Researcher: The target is UPF0147 protein GQ566_00045, from unclassified Methanosarcinales.

Target sequence: MMPMSIKETVEQCNIILDTILNDTSVPRNIRHAADEIKKNLSNENESISFRAATSLNILNKITNDPNMPMHTRTLVWNLASQFEMIAVEE

Starting nanobody, numbered sequentially along the chain: QVQLVESGGGLVQSGDSLRLSCTASGRSISDFAMGWYRQAPGKRRELVADIFTSGVTTYADSVKGRFTISRDNTKDTVYLQMNSLKPEDTAVYYCNAIAIGDSDDYWGKGTQVTVSS

Folding the sequences together gives this model.
């Protein structure tokens, strides 16, 4: 398999974030974090690595929330892994 | 601390409109996801509408097309425009706020909306 481009990775992250944001079974603080991450990723005034690092900080605030559904926890781990990869590209 | 105060509730006829307001004090709402919940007698509190800091909104299926949530961060106020009201909309309406990373919500005391047929 060829590795995904940064553009494709960001597109995949946005799909995951939309899934979380629109799932009303997910606690609102977690959906709020997904919303803020989407705003950060769209901020073209910053480098992509900065946007990824900032998004990781937001994810870290919710990572241990005991009310997070298991399927959402899997999505959050996927997001964190992808943002870690992007953040170190610079 | 954040305090939330709802207003605009009342008794109306089926088909009427009402506008609810929720004003926050203590902190700016610019960092908060805001929402409206309602609770009818003998029922669980249910989500009516959310609005996030980006402006993204979500609505319960029962109110889509009739209710509109909006926010004015300069006034620290969130609104719920309720059109085409039905007796089924009768409930106490509560304003809710949550910040990133908090597990606890802030709640208002509620405002009664009663829709007669």
């Amino acid at each position: 398999m060829m590795p995904m481009s940064i553009k494709e990775t960001v597109e995949q992250c946005n799909i995951i974030l939309d899934t979380i944001l629109n799932d009303t079974s997910v606690p609102r603080n977690i959906r709020h974090a997904a919303d803020e991450i989407k705003k950060n990723l769209s901020n073209e005034n910053e480098s992509i690595s900065f946007r990824a690092a900032t998004s990781l900080n937001i994810l870290n605030k919710i990572t241990n929330d005991p009310n997070m559904p298991m399927h959402t926890r899997t999505l959050v781990w996927n997001l964190a892994s992808q943002f870690e990869m992007i953040a170190v590209e610079e | 601390q954040v305090q939330l105060v709802e207003s605009g509730g009342g008794l109306v006829q089926s088909g009427d409109s009402l506008r609810l307001s929720c004003t926050a004090s203590g902190r700016s709402i610019s960092d908060f996801a805001m929402g409206w919940y309602r609770q009818a007698p003998g029922k669980r509190r249910e989500l009516v509408a959310d609005i996030f800091t980006s402006g993204v909104t979500t609505y319960a299926d029962s109110v889509k097309g009739r209710f509109t949530i909006s926010r004015d961060n300069t006034k620290d106020t969130v609104y719920l425009q309720m059109n085409s009201l039905k007796p089924e909309d009768t409930a106490v309406y509560y304003c809710n706020a949550i910040a990133i990373g908090d597990s606890d919500d802030y709640w208002g005391k509620g405002t009664q909306v009663t829709v007669s047929s």

Modeller: Every structure and binding outcome here is a prediction, with no experiment behind it.

Researcher: If I introduce A33V/F52W/I98E into the binder, does binding go down?

Modeller: No, it's predicted to go up. In CDR3, I98 lay against the target's R28 and N29, whereas E98 forms a salt bridge with R28 and a side-chain hydrogen bond to the target's H32. In CDR2, the larger W52 keeps the phenylalanine's contacts with target L21, R31, H32 and D35 and also reaches R28. In CDR1, V33 still touches H32 but loses the backbone hydrogen bond to R28. The pose shifts too, so no single mutation can take the credit. This variant becomes the incumbent.

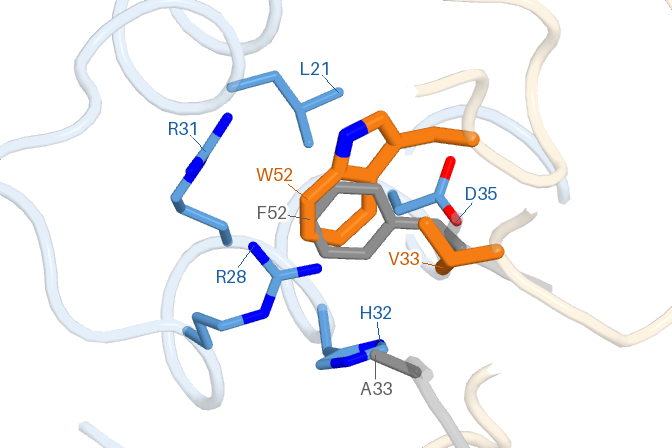
F52W and A33V beside target L21, R28, R31, H32 and D35, with old side chains gray, new ones orange and target residues blue. The close-ups each come from a single predicted structure, whose polar contacts are dashed; the text goes by what most predictions agree on, which may be fewer bonds.

Researcher: Will the target be bound less tightly after W52F/V56Q?

Modeller: Yes, less tightly, in the model. Returning to phenylalanine removes position 52's contact with the target's R28. Nearby in CDR2, Q56 keeps the valine's contact with target L21 but trades K38 for a hydrogen bond to N22. The binder's E98 also loses its hydrogen bond to H32. New polar contacts apparently fail to compensate, though either mutation could be responsible. W52 and V56 stay.

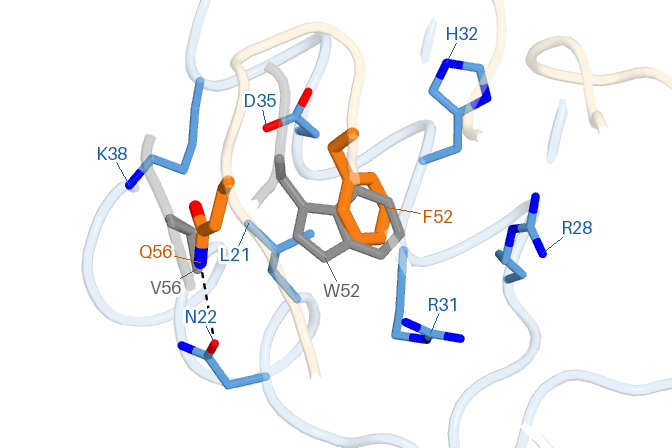
W52F and V56Q with target L21, N22, R28, R31, H32, D35 and K38.

Researcher: Does T58A compromise recognition of the target?

Modeller: No, predicted recognition improves. This CDR2 threonine only grazed the target's L21, N22 and R31, while alanine settles against N22. The binder also gains a backbone hydrogen bond from T57 to N22, a salt bridge from D50 to R31, and a contact between framework L47 and target T24. A small nonpolar side chain probably lets this edge sit closer. A58 is carried forward.

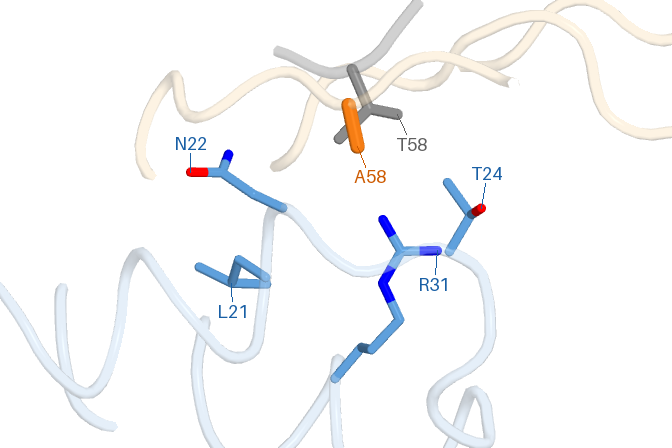
T58A with target L21, N22, T24 and R31.

Researcher: Assume A58S were introduced. Is binding predicted to drop?

Modeller: Yes, sharply. Serine leaves the target's N22 and only brushes R31, and the binder's L47 and T57 lose their new contacts. Serine is barely larger than alanine, so the likely problem is its hydroxyl, which threonine also has. Such a group is costly to strip of water without a good partner. The incumbent keeps A58.

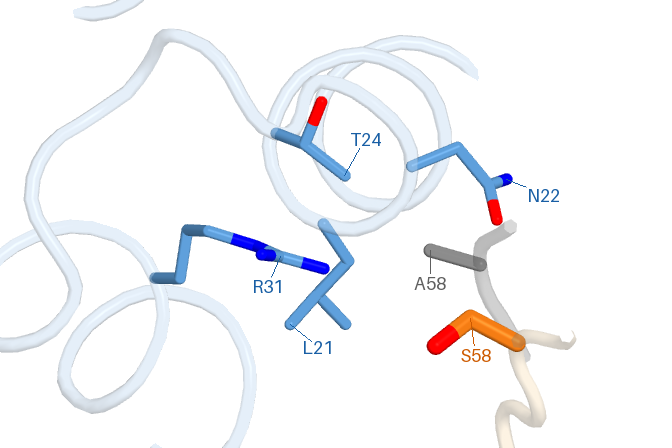
A58S with target L21, N22, T24 and R31.

Researcher: Any binding benefit from S54T/S103Y?

Modeller: Yes, a predicted benefit. In CDR2, T54 preserves the serine's hydrogen bonds to target D35 and, with an extra methyl, touches K39 as well as K38, although the binder's T53 loses K39. In CDR3, S103 had no lasting contact, whereas Y103 lies against target N29 and H32. The binder's I100 also picks up target E36. Either mutation could be helping, and both join the incumbent.

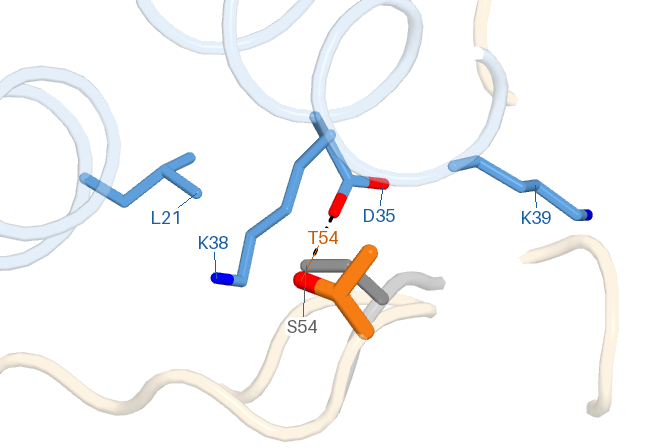
S54T with target L21, D35, K38 and K39.

Researcher: How does A58N/Y103F alter the way the binder recognises the target?

Modeller: Recognition is predicted to worsen. N58 exchanges the alanine's packing on target N22 for a hydrogen bond to the backbone of L21. F103 keeps target N29 and H32 and adds R28. Meanwhile, the binder's D50 loses its salt bridges to R28 and R31, and L47 leaves T24. That fits position 58 disfavoring polar side chains, but the missing tyrosine hydroxyl may also matter. Neither mutation is kept.

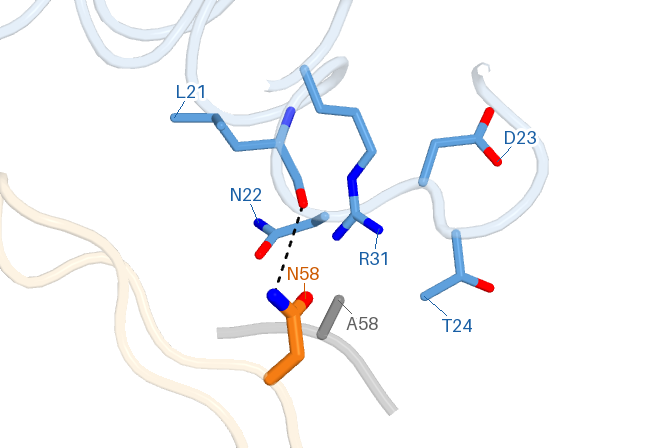
A58N with target L21, N22, D23, T24 and R31.

Researcher: If I introduce E98Q, does binding go down?

Modeller: Yes, predicted binding drops. Glutamine has nearly the same shape and still touches and hydrogen-bonds to the target's H32, but without a charge it cannot form the salt bridge to R28. The binder's I100 also loses target E36. So close a substitution suggests that the negative charge itself matters, and E98 stays.

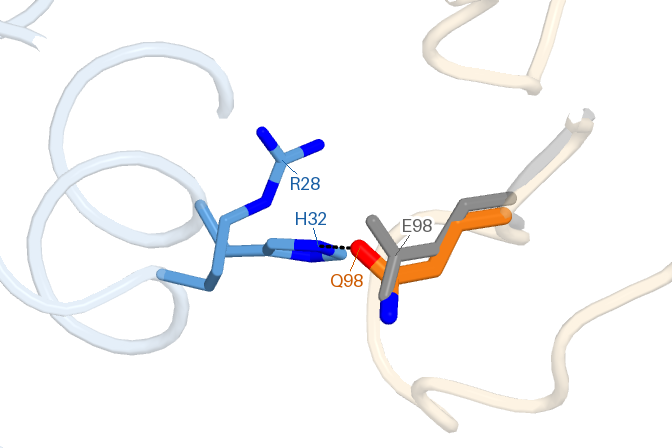
E98Q with target R28 and H32.

Researcher: Will the target be bound less tightly after E98Y?

Modeller: Yes, much less tightly, by the prediction. Tyrosine rests against the target's R28 but gives up the salt bridge and the contacts with H32. The binder's D105 pairs with R28, while D50 and W52 lose that arginine and the binder's D31 loses its salt bridge to target K39. A bulky neutral ring seems to disturb the whole arrangement, so the incumbent stands.

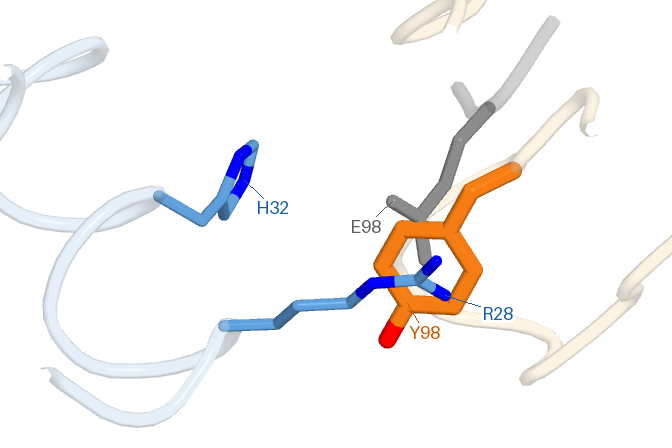
E98Y with target R28 and H32.

Researcher: Does I100V compromise recognition of the target?

Modeller: No, it's expected to improve. Valine is one carbon smaller and touches the same target residues, H32 and E36, so the contacts don't explain the gain. It may simply fit this part of CDR3 more easily. V100 enters the incumbent.

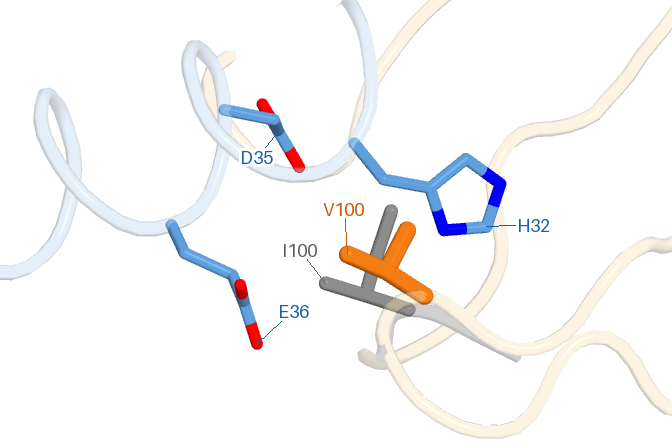
I100V with target H32, D35 and E36.

Researcher: Assume V33S/Y103F were introduced. Is binding predicted to drop?

Modeller: Yes, by a large margin. Position 33 makes only glancing contact with target R28 and H32, whether valine or serine. F103 loses the tyrosine's contact with H32 and barely reaches N29, and the binder's G101 loses its backbone hydrogen bond to H32. Valine might support the loops, or the tyrosine hydroxyl might help position its ring, but this pair can't separate those ideas. Both mutations are discarded.

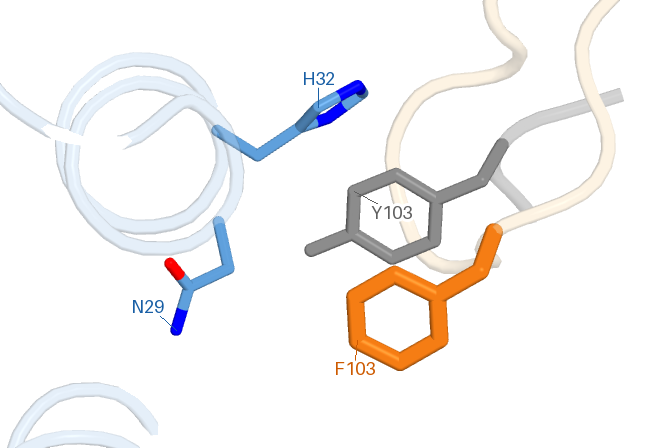
Y103F with target N29 and H32.

Researcher: Any binding benefit from V33D/T54D/V100N?

Modeller: None, it's a major predicted liability. D33 gains packing and a backbone hydrogen bond with the target's R28, but D54 loses the threonine's hold on D35, K38 and K39, and N100 loses the valine's on H32 and E36. The pose shifts, and the binder's T53 also lets go of D35. Repulsion between the binder's D54 and the target's D35 is plausible, though three simultaneous changes leave the cause open. The incumbent is unchanged.

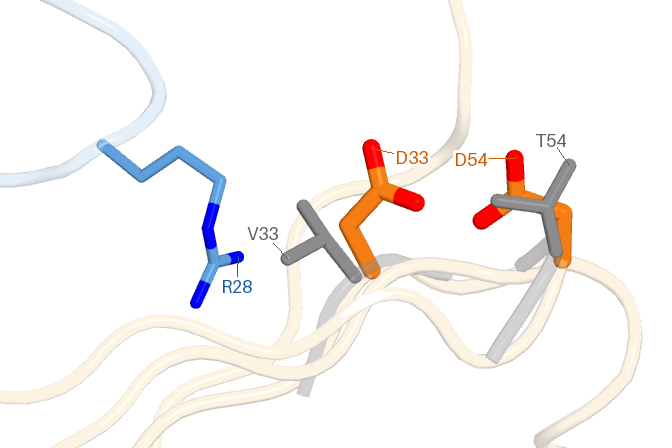
T54D and V33D with target R28, the old binder laid onto the new pose.

Researcher: How does E98L/V100H/G101T alter the way the binder recognises the target?

Modeller: Predicted recognition worsens greatly, and the binder has no reliable placement from which to read new contacts. All three original residues engaged the target's H32. Leucine removes the charge that paired with R28, histidine adds polar bulk, and threonine restricts a backbone that glycine left flexible. Any of these could matter, and none is retained.

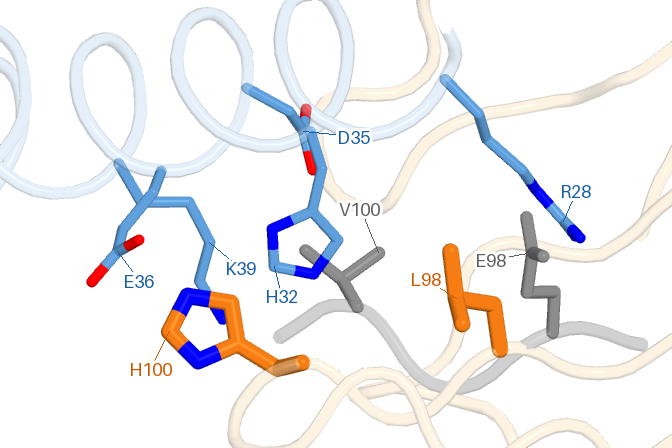
V100H and E98L with target R28, H32, D35, E36 and K39.

Researcher: If I introduce Y103N, does binding go down?

Modeller: Yes, it's predicted to fall steeply. The short, polar asparagine makes no stable contact where tyrosine covered the target's N29 and H32. The binder's V100 also loses E36, and G101 loses its hydrogen bond to H32. The tyrosine therefore seems to help hold neighboring CDR3 residues in place, and it stays.

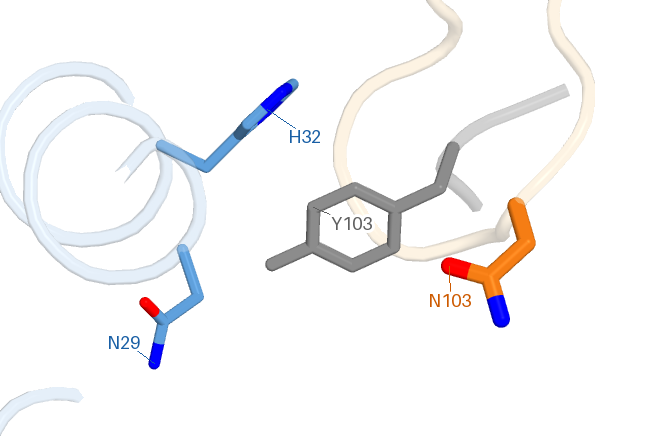
Y103N with target N29 and H32.

Researcher: Will the target be bound less tightly after E98M?

Modeller: Yes, far less tightly is the expectation, and the model can't place the binder with confidence. Methionine is long and flexible, but it can neither form glutamate's salt bridge with target R28 nor readily replace its hydrogen bond to H32. Glutamine, which kept that hydrogen bond, suffered less, so both interactions probably count. E98 remains.

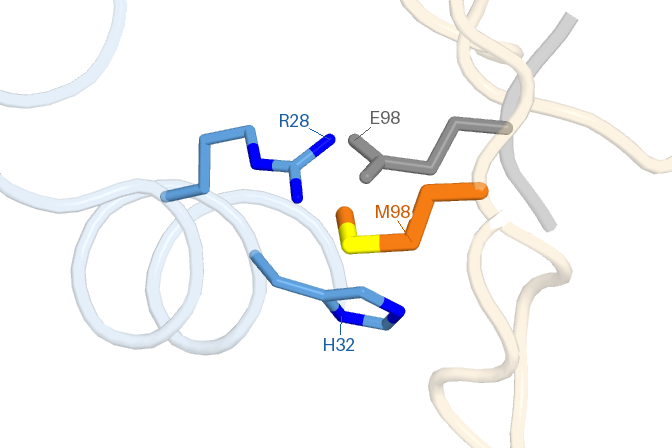
E98M with target R28 and H32.

Researcher: Does V100F compromise recognition of the target?

Modeller: Yes, severely, according to the prediction. Phenylalanine still touches the target's H32 and E36, but the binder's G101 loses its hydrogen bond to H32 and Y103 comes off N29. The ring probably displaces its neighbors, which fits valine also beating the larger isoleucine. The incumbent keeps V100.

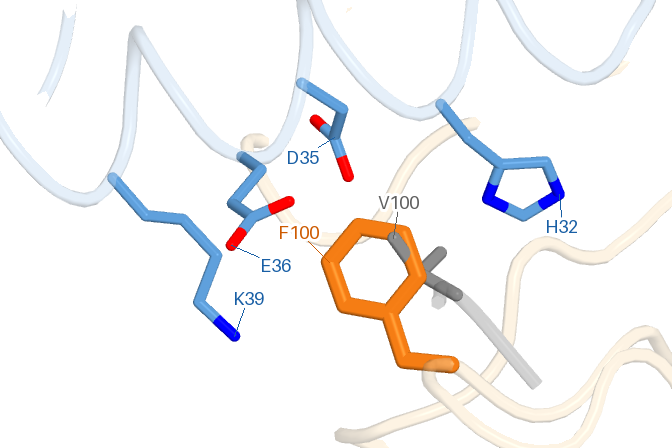
V100F with target H32, D35, E36 and K39.

Researcher: Assume Y103L were introduced. Is binding predicted to drop?

Modeller: Yes, substantially. Leucine keeps no consistent contact with the target's N29 or H32, and the binder's V100 loses E36. Being hydrophobic is apparently not enough here, and tyrosine's reach and flat ring seem better suited. Y103 stays.

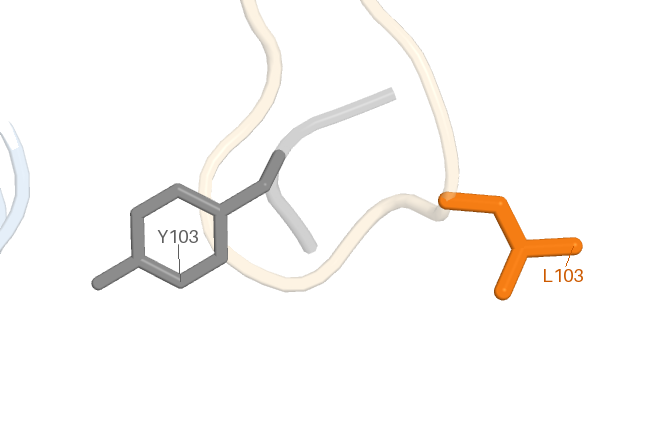
Y103L with the old binder laid onto the new pose and no target residue near enough to draw.

Researcher: Which design comes out best overall?

Modeller: The one carrying A33V/F52W/S54T/T58A/I98E/I100V/S103Y. It has a confidently modelled interface and is predicted to bind far better than the start.

Its sequence is: QVQLVESGGGLVQSGDSLRLSCTASGRSISDFVMGWYRQAPGKRRELVADIWTTGVTAYADSVKGRFTISRDNTKDTVYLQMNSLKPEDTAVYYCNAEAVGDYDDYWGKGTQVTVSS

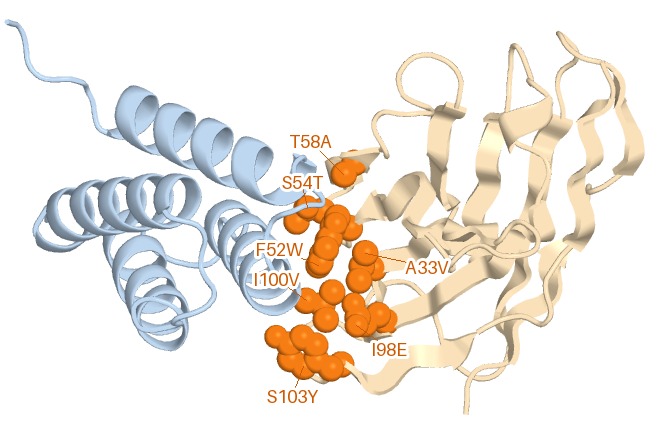
The whole final complex, with the target pale blue, the binder pale orange and side chains that differ from the start as orange spheres.

Researcher: What does this target want from a binder?

Modeller: The predictions favor acidic partners for its basic residues and closely fitted packing along a mostly helical surface. On the binder, glutamate at 98 bridges the target's R28 and H32, while D50 pairs with R28 and R31, and D31 with K39. Tyrosine at 103 covers N29 and H32, with a compact valine at 100 against H32 and E36 and the G101 backbone bonding to H32.

In CDR2, they favor alanine at 58 against the target's N22, and hydroxyl-bearing T53 and T54 facing D35. W52 supplies a broad aromatic surface from L21 to D35, with V56 alongside, although the preferences at 33, 52, 54 and 56 rest only on combined mutations.

They disfavor removing the charge at 98, adding bulk at 100, replacing the tyrosine at 103 with asparagine or leucine, and placing polar side chains at 58. An acid at 54, facing the target's D35, also looks risky.